Designing a minibinder for an Arthrobacter PEBP family protein

Target, a PEBP family protein from Arthrobacter: MKGSVPVEAYDPTESLPQVPALEVSSANFAAGGPLAASQYATGAVPGGRDASPQLSWTGWPEATQSFAVTMVDPDAPIPGVFWHWAAVNIPVRETSLTENASRSGMPKGTLQLLNELGETGYTGAAPPVGHGKHRYFVMVHAVDIPFLDVAEDARPGVLSMALRSHALARGVIIGTAERPAP

Starting minibinder: SLKEKMEKAAREGDIEAFNLYYALMYALVANSKTNAEELMEDVLRIYRIYRKQLRKQGKIEDQ

All structures here are predicted, and every change in binding is computed from them rather than measured.

Problem. The parent, meaning the best design so far, is initially the starting minibinder. What does Y47L+R48Q+R51Q do to it?

Solution. It brings a large predicted loss. In the parent, all three residues lie in helix 3 against target L117. Binder R48 also hydrogen-bonds to the backbone of target E116 and L117, while R51 forms salt bridges with target D50 and E119 and a hydrogen bond with T123. The variant cannot be placed reliably, plausibly because neutral glutamines are poor substitutes for arginine beside this acidic patch.

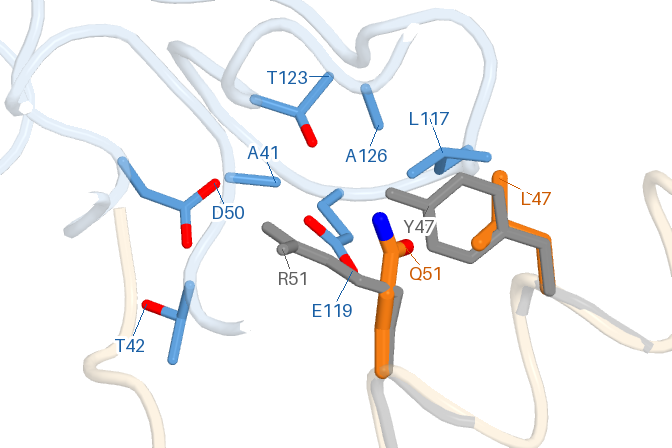
R51Q and Y47L, laid onto the parent's pose near target D50, L117 and E119, with old side chains gray, new ones orange and target residues blue. Dashes in these pictures mark polar contacts in a single prediction; the text goes by what most predictions agree on, which may be fewer bonds.

Problem. How does N19L+R51V+R55K+E61Q fare?

Solution. This variant is expected to be a much weaker binder, and its position on the target is uncertain. Binder N19, in helix 2, hydrogen-bonds to target R179 and the G43 backbone, which a leucine side chain cannot do. Valine removes the charge of R51, and lysine alters R55, another partner of target E119. Binder E61 only grazes target R103. The individual effects cannot be separated.

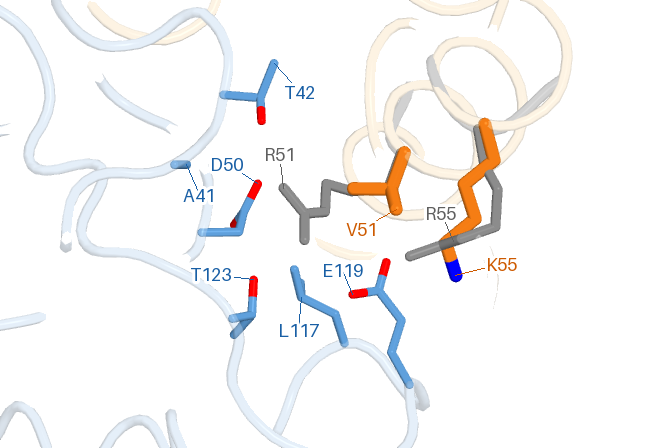
R51V and R55K, laid onto the parent's pose near target D50, L117 and E119.

Problem. What follows from I15L+N19L+R51Q+L54V?

Solution. The result is a predicted loss, with the binder sitting differently. Its residue 15 moves from target G43 to P128 and H131, L19 lies on target P77, and V54 meets target A44. Binder Q51 trades the salt bridges for contact with target F82 and the A126 backbone. The polar contacts of N19 and R51 may help hold the original arrangement.

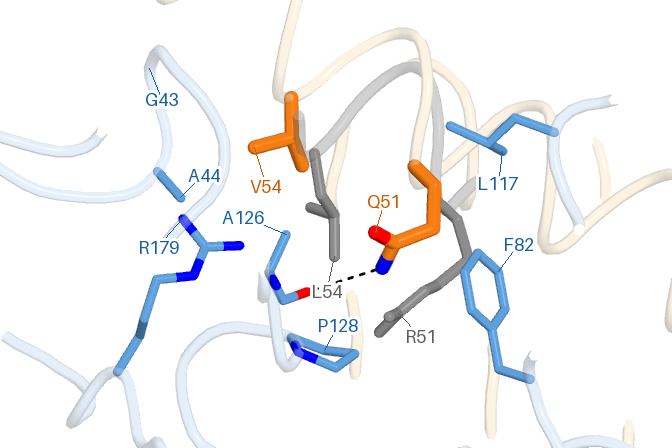
R51Q and L54V, with the old binder laid onto the new pose near target A44, F82 and A126.

Problem. Does K8E+N19D+I60L help or hurt?

Solution. A weaker binder is expected. Binder D19 gains a salt bridge to target R179 but loses the hydrogen bond to the G43 backbone, and binder A23 leaves target V129. Position 8 has no lasting target contact, and L60 rests on target T42 as isoleucine did. Asparagine can donate a hydrogen bond where aspartate cannot, which may matter more than the added charge.

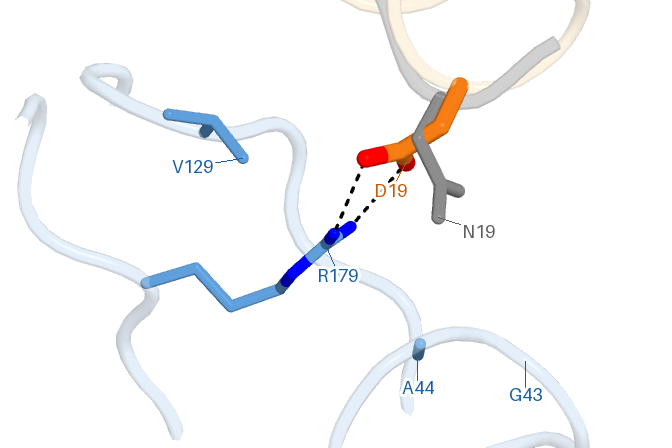
N19D near target G43, V129 and R179.

Problem. What is the effect of Y47F+R51K+I60K+Q63R?

Solution. The predicted loss is large, and no dependable pose emerges. Binder Y47 loses its hydroxyl, and K51 keeps the charge but lacks arginine's broad hydrogen-bonding group. In the binder's tail, positive charges replace I60, which lies on target T42, and Q63, which adjoins the positive target R103. Any of these could contribute.

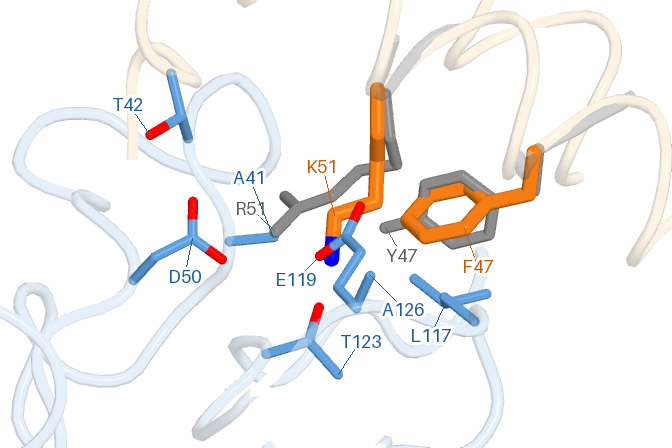
R51K and Y47F, laid onto the parent's pose near target D50, L117 and E119.

Problem. What does A30L do?

Solution. It gives a predicted gain and becomes the parent. Alanine at this helix 2 position makes no steady contact, whereas leucine reaches target P77, already touched by binder Y26, V29 and M40. Covering more of the nonpolar proline ring is the likely benefit.

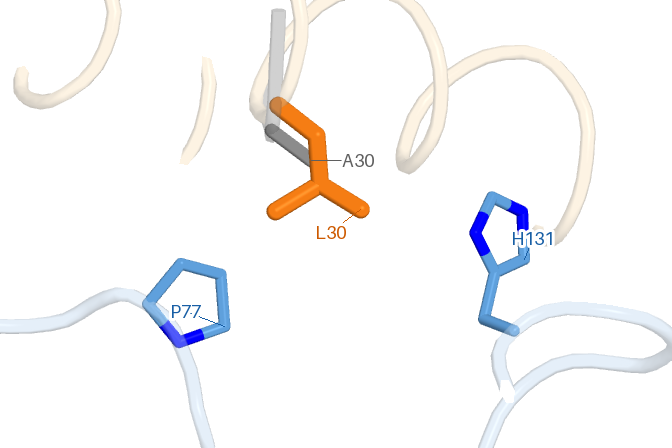
A30L near target P77 and H131.

Problem. How does E37W compare with the parent?

Solution. Predicted binding is essentially unchanged, so the parent stays. Binder E37, in helix 3, only brushes target P79, while tryptophan lies against both I78 and P79. The contacts do not explain why the extra nonpolar surface earns nothing.

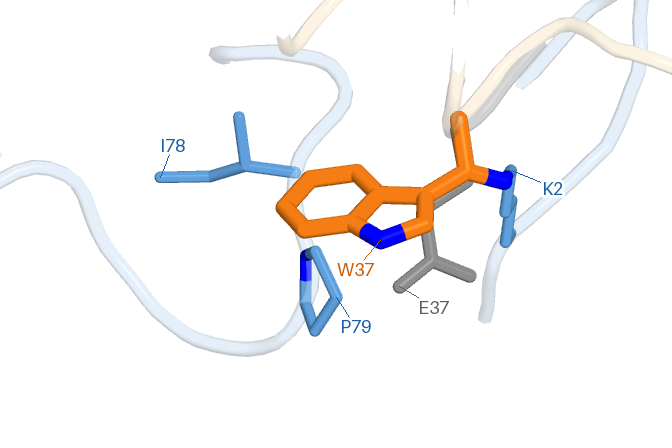
E37W near target I78 and P79.

Problem. What comes of A27E?

Solution. There is no clear predicted change, and the mutation is not kept. Glutamate in helix 2 rests against target H131, which alanine scarcely reaches, and binder Y26 gains a hydrogen bond to target H134. The cost of partly shielding a charge from water may offset these additions.

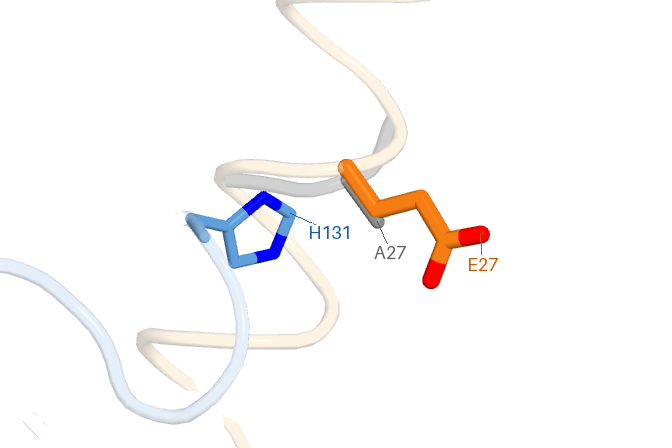
A27E beside target H131.

Problem. What happens with M40K?

Solution. The variant is expected to be a weaker binder. Lysine in helix 3 keeps methionine's contacts with target P77 and I78 and adds P79, but binder V29 and L30 both come off P77. A charged side chain probably suits this nonpolar loop poorly and disturbs the packing around it.

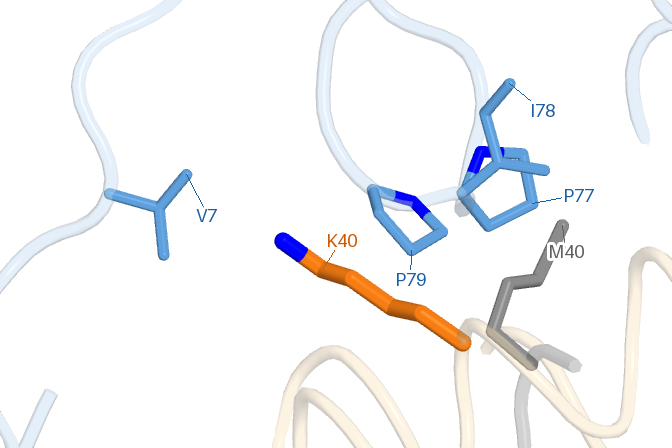
M40K near target P77, I78 and P79.

Problem. Where does N19R+Y22H+E37R lead?

Solution. It leads to a large predicted loss, with no trustworthy placement. In the parent, binder Y22 lies on target P128 and hydrogen-bonds to the A126 backbone, a reach that the shorter histidine may lack. Binder R19 would bring a positive charge toward target R179. Both are plausible causes, though the charge reversal at 37 cannot be excluded.

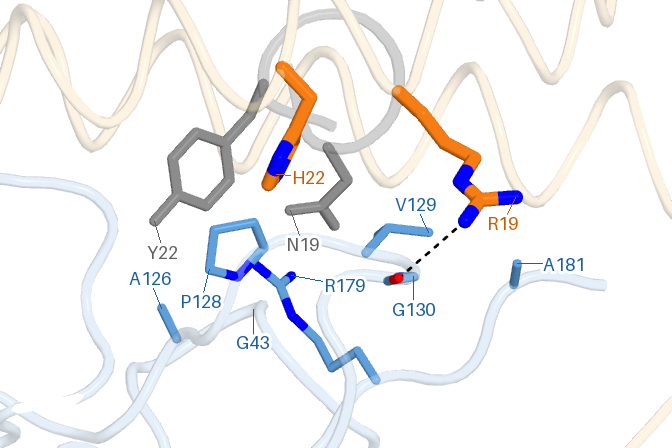
Y22H and N19R near target G43, A126, P128 and R179.

Problem. Does Q63N make a difference?

Solution. Predicted binding stays about level, and the parent is retained. The binder's last residue still touches target R103 and hydrogen-bonds to the T120 backbone, but loses its bond to the S102 backbone. That bond apparently matters little.

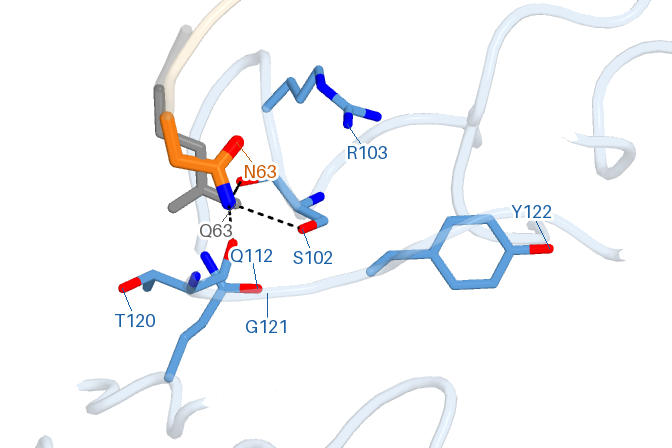
Q63N near target S102, R103 and T120.

Problem. How does M40Y+Y47M+R51K turn out?

Solution. A far weaker binder is expected, and its pose is unresolved. The mutations put a bulky ring where binder M40 meets target P77 and I78, remove the ring lying on target L117, and shorten the side chain bridging target D50 and E119. Every variant lacking R51 has fared worse, although none changes it alone.

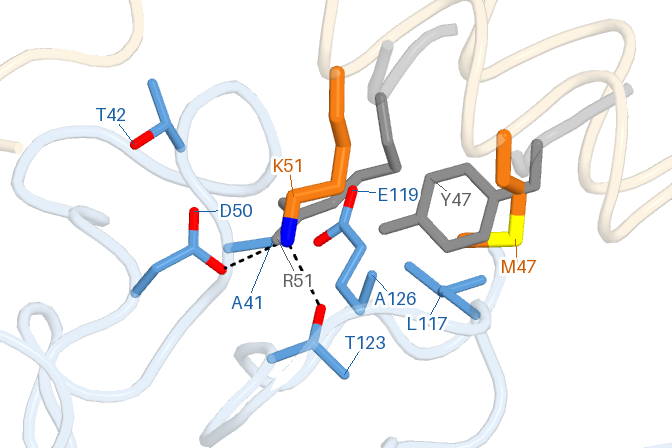
R51K and Y47M near target D50, L117 and E119.

Problem. What does Y26M+A27T+I60L bring?

Solution. It brings a predicted gain, and all three mutations pass into the new parent. Binder M26 keeps contact with target P77 and P128 but leaves H131, to which binder T27 now hydrogen-bonds. Binder L60 stays on target T42, and binder R51 is no longer close to the like charge of target R103. The threonine's bond is an appealing explanation, but no variant isolates it.

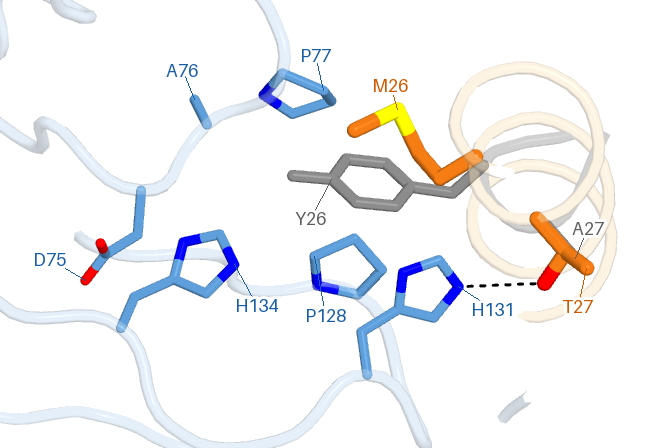
Y26M and A27T near target P77, P128 and H131.

Problem. What is the outcome of Q57R?

Solution. The outcome is a predicted loss. Neither side chain at this helix 3 position keeps steady contact with the target, and binder E61 actually gains a hydrogen bond to target N100. The contacts leave this result unexplained.

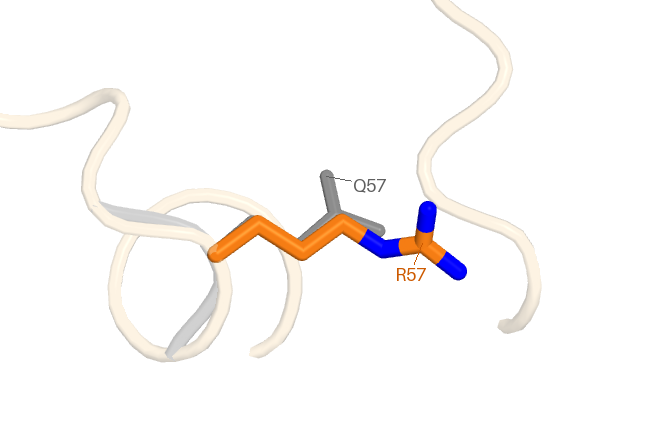
Q57R, with no target residue close enough to be drawn.

Problem. How does M6F+M26Y+E61P+D62P perform?

Solution. It is expected to be a stronger binder and becomes the parent. The restored Y26 regains target H131 and hydrogen-bonds to H134. Binder P61 gives up salt bridges with target R49 and R103 but lies against R103, while binder Q63 gains contact with target E119 and the T120 backbone. Binder F6 and P62 make no steady contact. The tyrosine may help, as may prolines stiffening the tail, but the credit cannot be divided.

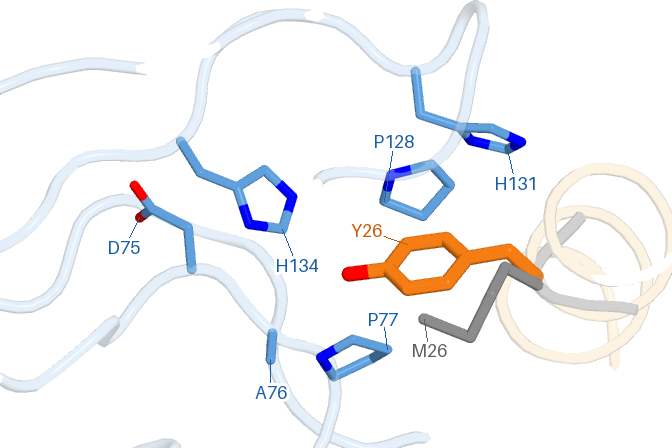
M26Y near target P77, P128, H131 and H134.

Problem. What results from I15V+K33E+Y47F+R55Y?

Solution. A large predicted loss results, with no reliable pose. Valine shortens the side chain lying on target G43, binder K33 has only a glancing contact with target K2, and tyrosine cannot preserve the salt bridge from binder R55 to target E119. Binder Y47 again loses its hydroxyl. Each variant replacing Y47 shows a large predicted loss, though always alongside other mutations.

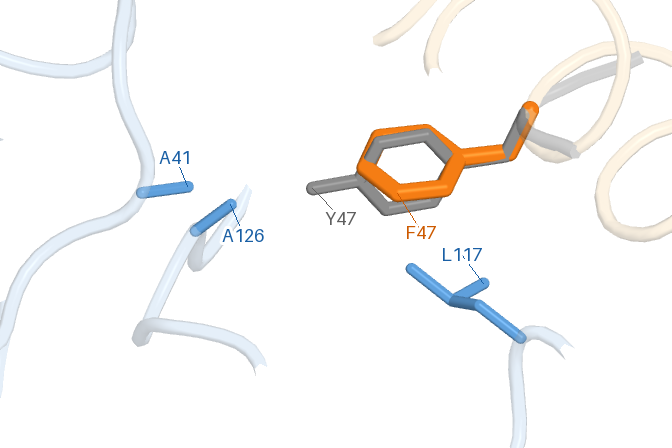
Y47F, laid onto the parent's pose near target A41, L117 and A126.

The best design overall carries M6F+A27T+A30L+I60L+E61P+D62P. It has a confidently modelled interface and a large predicted gain over the start.

Final minibinder: SLKEKFEKAAREGDIEAFNLYYALMYTLVLNSKTNAEELMEDVLRIYRIYRKQLRKQGKLPPQ

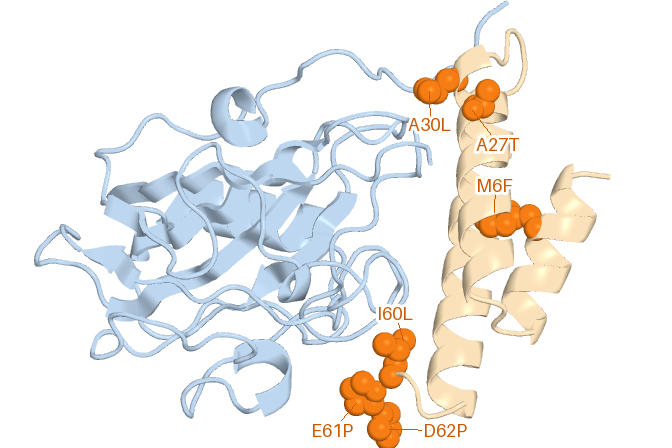
The final complex, with the target pale blue, the binder pale orange and side chains that differ from the start as orange spheres.

For this target, the predictions favor arginines at binder positions 51 and 55 facing the acidic patch of target D50 and E119, with binder Y47 and R48 on target L117. They also favor binder N19 between target G43 and R179, and Y22 on target P128. These preferences rest on combined mutations. The clearest single lessons concern target P77, which is best met by nonpolar side chains: leucine at binder position 30 and methionine at 40.

The best design also pairs binder Y26 and the small polar T27 with target H131 and H134, and keeps binder L60 on target T42. The predictions argue against lysine at binder position 40, arginine at 57, and combinations that replace N19, Y47 or R51, even with similar residues. Tryptophan at 37 and glutamate at 27 add contact without a predicted gain.